Biochemist: The target is a bacterial DUF3850 domain-containing protein: MEVQKLKILPEFFKAVLNGDKLFEIRRNDRDYQQGQNVELAEWDGKDYTGRSVLEVITYVTDYHQQPGYVVFGMRPID

The starting design is a 68-residue minibinder: GLSFDELLSLVKEYAKKSPALQPVAESFAKTAFEIAEKNGYKSVKKVFKSAKLLMDQYEKILEEEENQ

Computed backbone of the complex, before any changes:
Amino acid sequence: MEVQKLKILPEFFKAVLNGDKLFEIRRNDRDYQQGQNVELAEWDGKDYTGRSVLEVITYVTDYHQQPGYVVFGMRPID
Amino acid sequence: GLSFDELLSLVKEYAKKSPALQPVAESFAKTAFEIAEKNGYKSVKKVFKSAKLLMDQYEKILEEEENQ
């Protein structure tokens, strides 16, 4: 099964690695759903840095978000 | 457990830093609380730290849209 690859800025990538960033806000252009795997690939604004982390979406909501945006919770995949 | 009232208080205080965050502070607190409950996160401190990062990410998106 293919894993969706998502760009993430270095400051937020570090927070994901540290366990501080448990939620993501994204455009809902990929129909994110609970149970899907995503790859958060560190992107410095020009290129991928070569680091990434694999996460599973644990909950998705669009409650009071900008039109077309969703927030999802996530957990590292070992 | 995790207290919504405590989380909401912290999120609203953080949102005071930005006019863009103030009108959406409660919705971010509700979203963070719902996700934390579904995932079994019990620490309001940990959940709030993640909510701050979510709001920072949202603010960055808004700034980029305004500069186009």

How does it sit?

Structural biologist: All structures and binding effects here are computed, not measured. Binder helices 2 and 3 cover a hydrophobic patch formed by target strand residues F23, I25 and V71. Nearby, binder Q57 hydrogen-bonds to target K21 and E24, and binder K49 forms a salt bridge with target D20. Each trial is compared with the reference, the best design so far.

Biochemist: What does S50A+A51T do?

Structural biologist: In helix 3, S50 touches target L22 and F23 and hydrogen-bonds to the backbone of D20 and L22, while A51 grazes F23. The pair ranks far higher and becomes the reference. A50 keeps the packing without the hydrogen bonds, T51 still grazes F23, and binder E34 gains hydrogen bonds to target Y59 and T61. Alanine may suit this greasy spot better, but neither mutation can be credited alone.

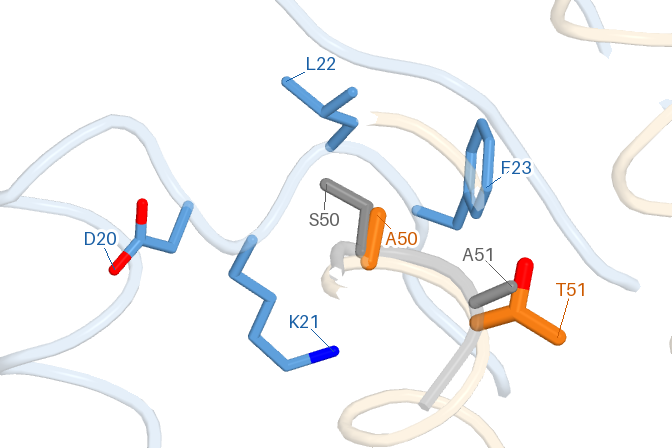
S50A+A51T near target D20, K21, L22 and F23, with old side chains gray, new ones orange and target residues blue. In every panel, a dashed line is a polar contact in that particular model; the text goes by what most predictions agree on, which may be fewer bonds.

Biochemist: And F28N+K30Q, in helix 2?

Structural biologist: F28 rests against target I25, and K30 against target H64. This variant ranks lower. N28 and Q30 hydrogen-bond to target Q65 and H64 respectively, which perhaps cannot repay the lost hydrophobic contact with I25.

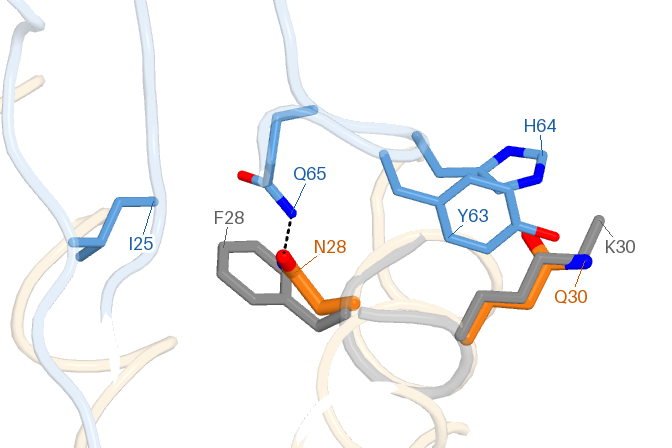
F28N+K30Q with target I25, Y63, H64 and Q65.

Biochemist: What about A32K?

Structural biologist: A32, in helix 2, sits against target F23. Lysine is predicted to be very harmful. No reliable binding arrangement emerges, so I can only infer that a long, charged side chain fits poorly there.

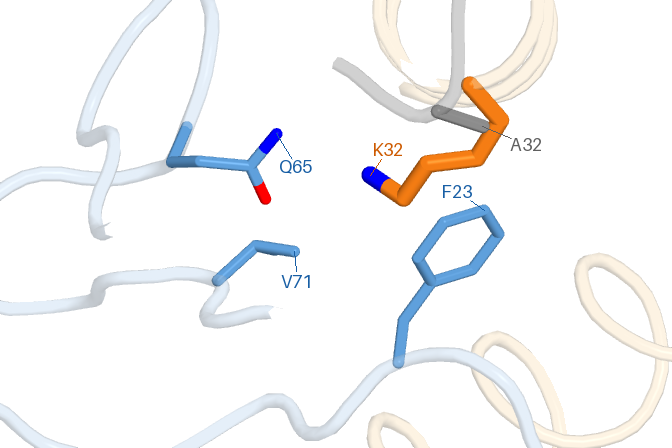
A32K with target F23, Q65 and V71.

Biochemist: How does S27E+Y41M fare?

Structural biologist: S27 in helix 2 touches target H64 and hydrogen-bonds to its backbone, while loop residue Y41 meets target L22. The pair ranks lower. E27 keeps the contact but loses the bond, and M41 reaches both L22 and F23. The lost bond may matter, though either mutation could be responsible.

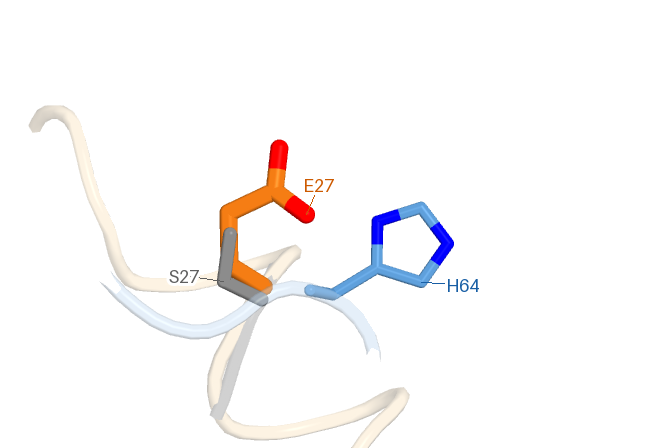
S27E beside target H64.

Biochemist: And reversing a charge with K30E?

Structural biologist: K30 lies against target H64, and the reversal is predicted to be harmful. E30 adds a hydrogen bond to H64, but binder E34 loses its packing against target T61, as does binder V47 against target F23. Those losses may outweigh the gain.

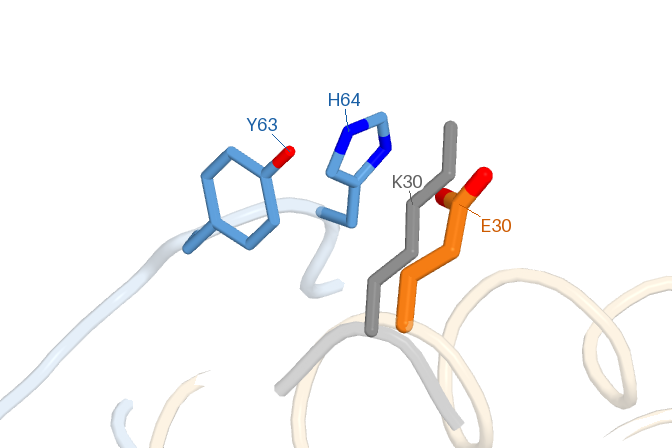
K30E with target Y63 and H64.

Biochemist: What about K46R, in helix 3?

Structural biologist: K46 leans on target L22. The mutation is predicted to be harmless, without improving on the reference, so it is not kept. Arginine makes the same contact, probably because it is similarly long and positive.

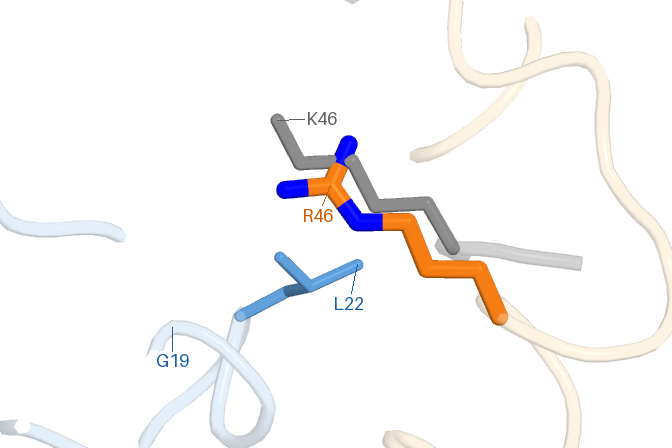
K46R with target G19 and L22.

Biochemist: And K49Y+L54A, in the same helix?

Structural biologist: K49 pairs with target D20, and L54 nestles among target F23, E24, I25 and V71. The design ranks far lower. Y49 touches D20 without a salt bridge, and A54 reaches only F23 and I25. Losing the charge pair and hollowing out the interface could both contribute.

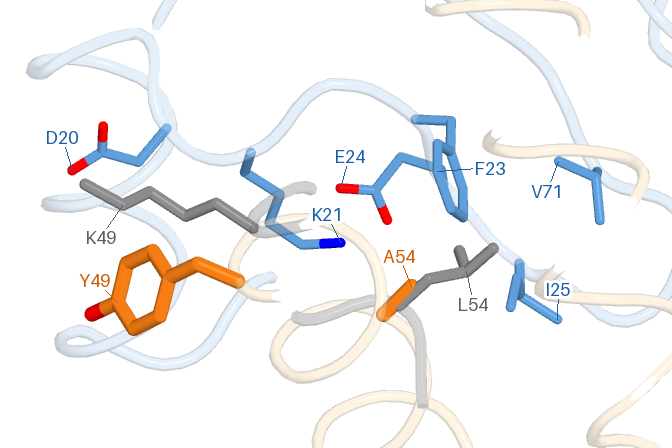
K49Y+L54A with target D20, K21, F23, E24, I25 and V71.

Biochemist: What happens with A32Y?

Structural biologist: This replaces the methyl group against target F23 and is predicted to be very harmful. Y32 meets target V71 instead, while binder T31 loses V71 and binder E34 loses its hydrogen bond to target T61. Since tyrosine is uncharged, bulk is probably the problem it shares with lysine.

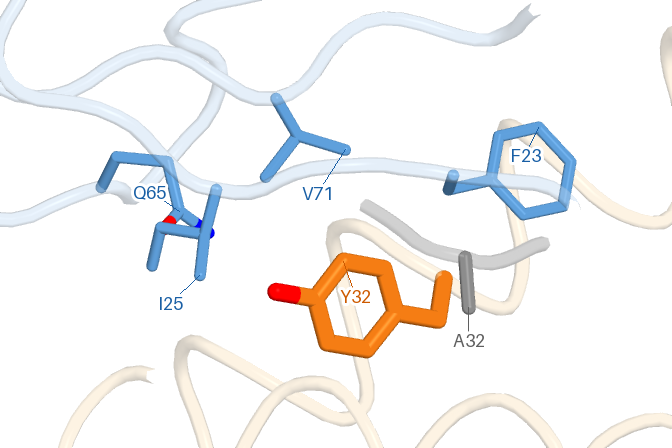
A32Y with target F23, I25, Q65 and V71.

Biochemist: And F28N by itself?

Structural biologist: The F28 ring contacts target I25. The single mutant ranks lower, with N28 again hydrogen-bonding to target Q65. So this mutation carries a cost without K30Q, plausibly from lost hydrophobic surface.

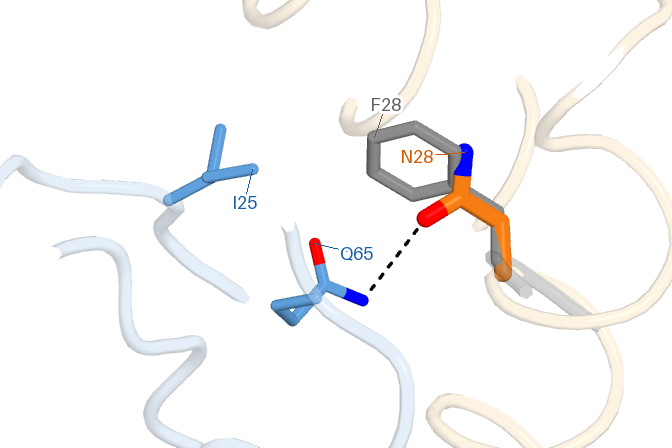
F28N with target I25 and Q65.

Biochemist: What does T31A do?

Structural biologist: T31, in helix 2, touches target V71 and hydrogen-bonds to target Q65 and the Y63 backbone. The mutation is predicted to be helpful and joins the reference. A31 keeps only the V71 contact, and binder I35 now reaches target G73. A smaller side chain may let the helix settle better, and it avoids the cost of stripping water from a hydroxyl.

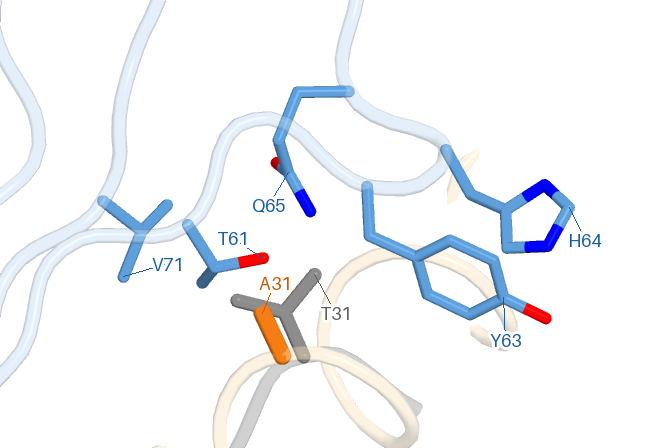
T31A with target T61, Y63, H64, Q65 and V71.

Biochemist: How about Y58V?

Structural biologist: Y58, in helix 3, spans target I25 and Y69. Valine ranks lower. It touches only I25, and binder E65 loses its hydrogen bond to Y69, suggesting that the ring's reach helps secure this end of the helix.

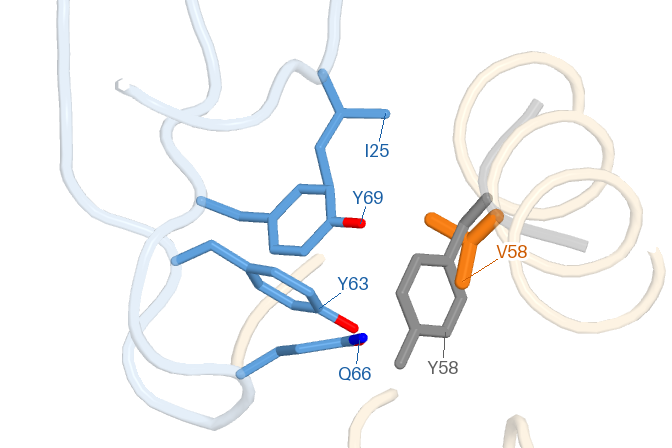
Y58V with target I25, Y63, Q66 and Y69.

Biochemist: And F28L+A32S+K46R?

Structural biologist: The old residues contact target I25, F23 and L22, respectively. The combination ranks higher, and all three are carried forward. L28 now lies against target Q65, while S32 and R46 keep the same partners. K46R alone makes little difference in its earlier trial, which points tentatively to the other two. Leucine stays hydrophobic and serine stays small, but the contacts don't explain the gain.

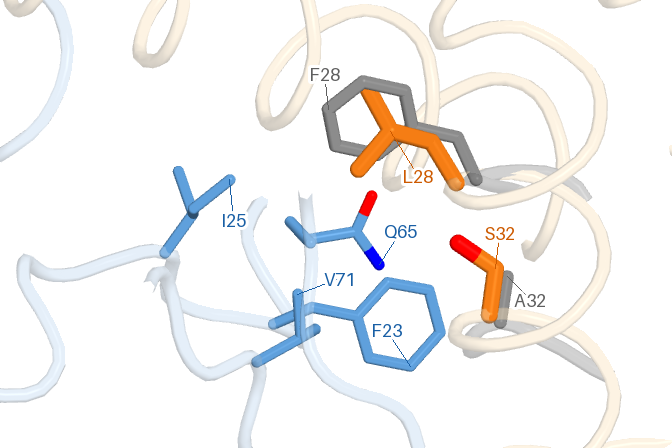
F28L+A32S with target F23, I25, Q65 and V71.

Biochemist: What about S27K+L28F+K49R?

Structural biologist: S27 now touches target Y63 and hydrogen-bonds to target Q65, L28 also meets Q65, and K49 pairs with target D20. The variant ranks about level, so the reference stays. K27 rests on Q65 without the bond, F28 returns to target I25, and R49 preserves the salt bridge. Either positive residue seems acceptable at 49, although opposing effects could be cancelling.

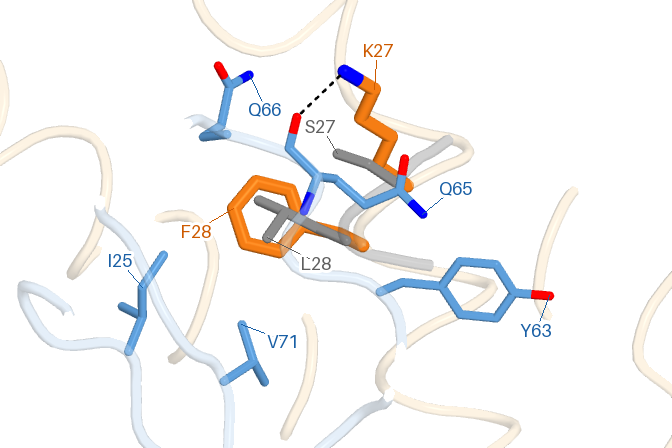
S27K+L28F with target I25, Y63, Q65, Q66 and V71.

Biochemist: And A20E?

Structural biologist: Binder A20 sits in a loop with no lasting target contact. The mutation is predicted to be harmless but is not adopted. E20 finds no partner either, which probably explains the unchanged standing.

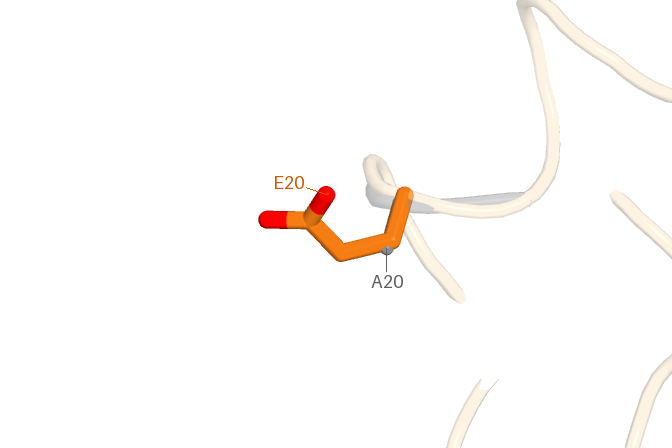
A20E, with no target residue close enough to draw.

Biochemist: How does K30Q+E59L compare?

Structural biologist: In this reference, neither K30 in helix 2 nor E59 in helix 3 consistently touches the target. The pair ranks about the same and is not kept. Binder Y41 gains a contact with target F23, but neither new residue engages the target, so their chemistry probably matters little here.

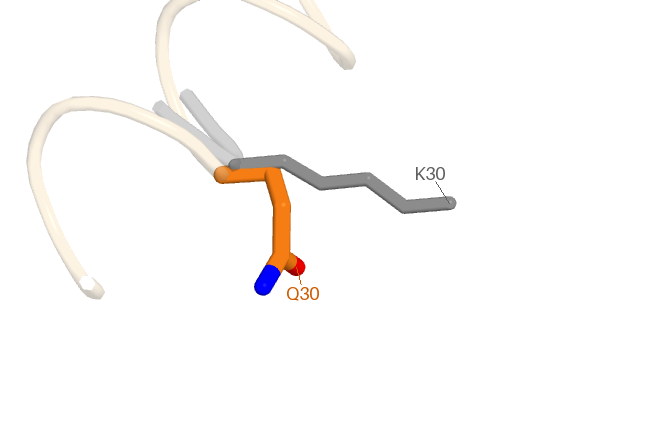
K30Q, with no target residue near enough to show.

Biochemist: And A36D+K38F+A50F?

Structural biologist: In helix 2, A36 has no stable target partner and K38 lies on target Y59. A50 fits against target L22 and F23. The design ranks far lower and yields no dependable model of the complex. A ring at 50 may crowd the interface, though the new charge at 36 or the lost lysine at 38 could also be responsible.

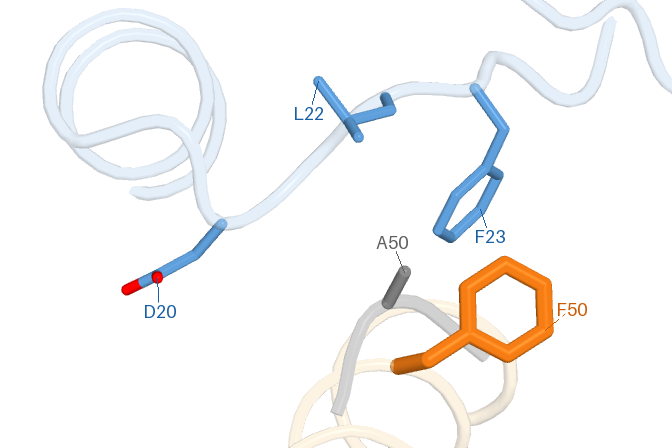
A50F with target D20, L22 and F23.

Biochemist: Which design is best overall?

Structural biologist: The one carrying F28L+T31A+A32S+K46R+S50A+A51T. It ranks far higher than the start, with a confidently predicted interface.

Its sequence is: GLSFDELLSLVKEYAKKSPALQPVAESLAKASFEIAEKNGYKSVKRVFKATKLLMDQYEKILEEEENQ

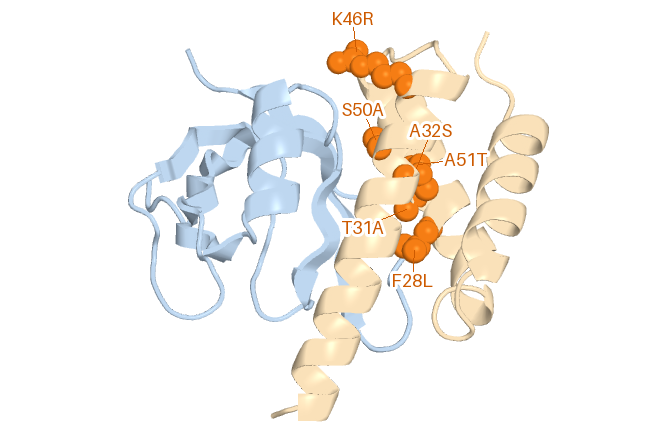
The final complex, with the target pale blue, the binder pale orange and side chains that differ from the start as orange spheres.

Biochemist: So what does this target want from a binder?

Structural biologist: The predictions favor close hydrophobic cover of target F23, I25 and V71, supplied by binder I35, L54, Y58 and I61. Alongside these, they favor small side chains, with alanine at 31 and 50 and serine or alanine at 32, plus leucine or phenylalanine at 28.

Around that core, the best model keeps a positive residue at 49 facing target D20. Binder E34 hydrogen-bonds to target Y59 and T61, binder Q57 to target K21 and E24, and binder E65 pairs with target R27. Those three binder residues, like I35 and I61, are never varied, so their roles rest on modelled contacts alone.

The predictions argue against bulk at 32, asparagine at 28, glutamate at 30 and valine at 58. Less certainly, because other mutations accompany them, they disfavor enlarging 50, shrinking 54 and removing the charge at 49. On this surface, a snug fit appears to count for more than an extra hydrogen bond.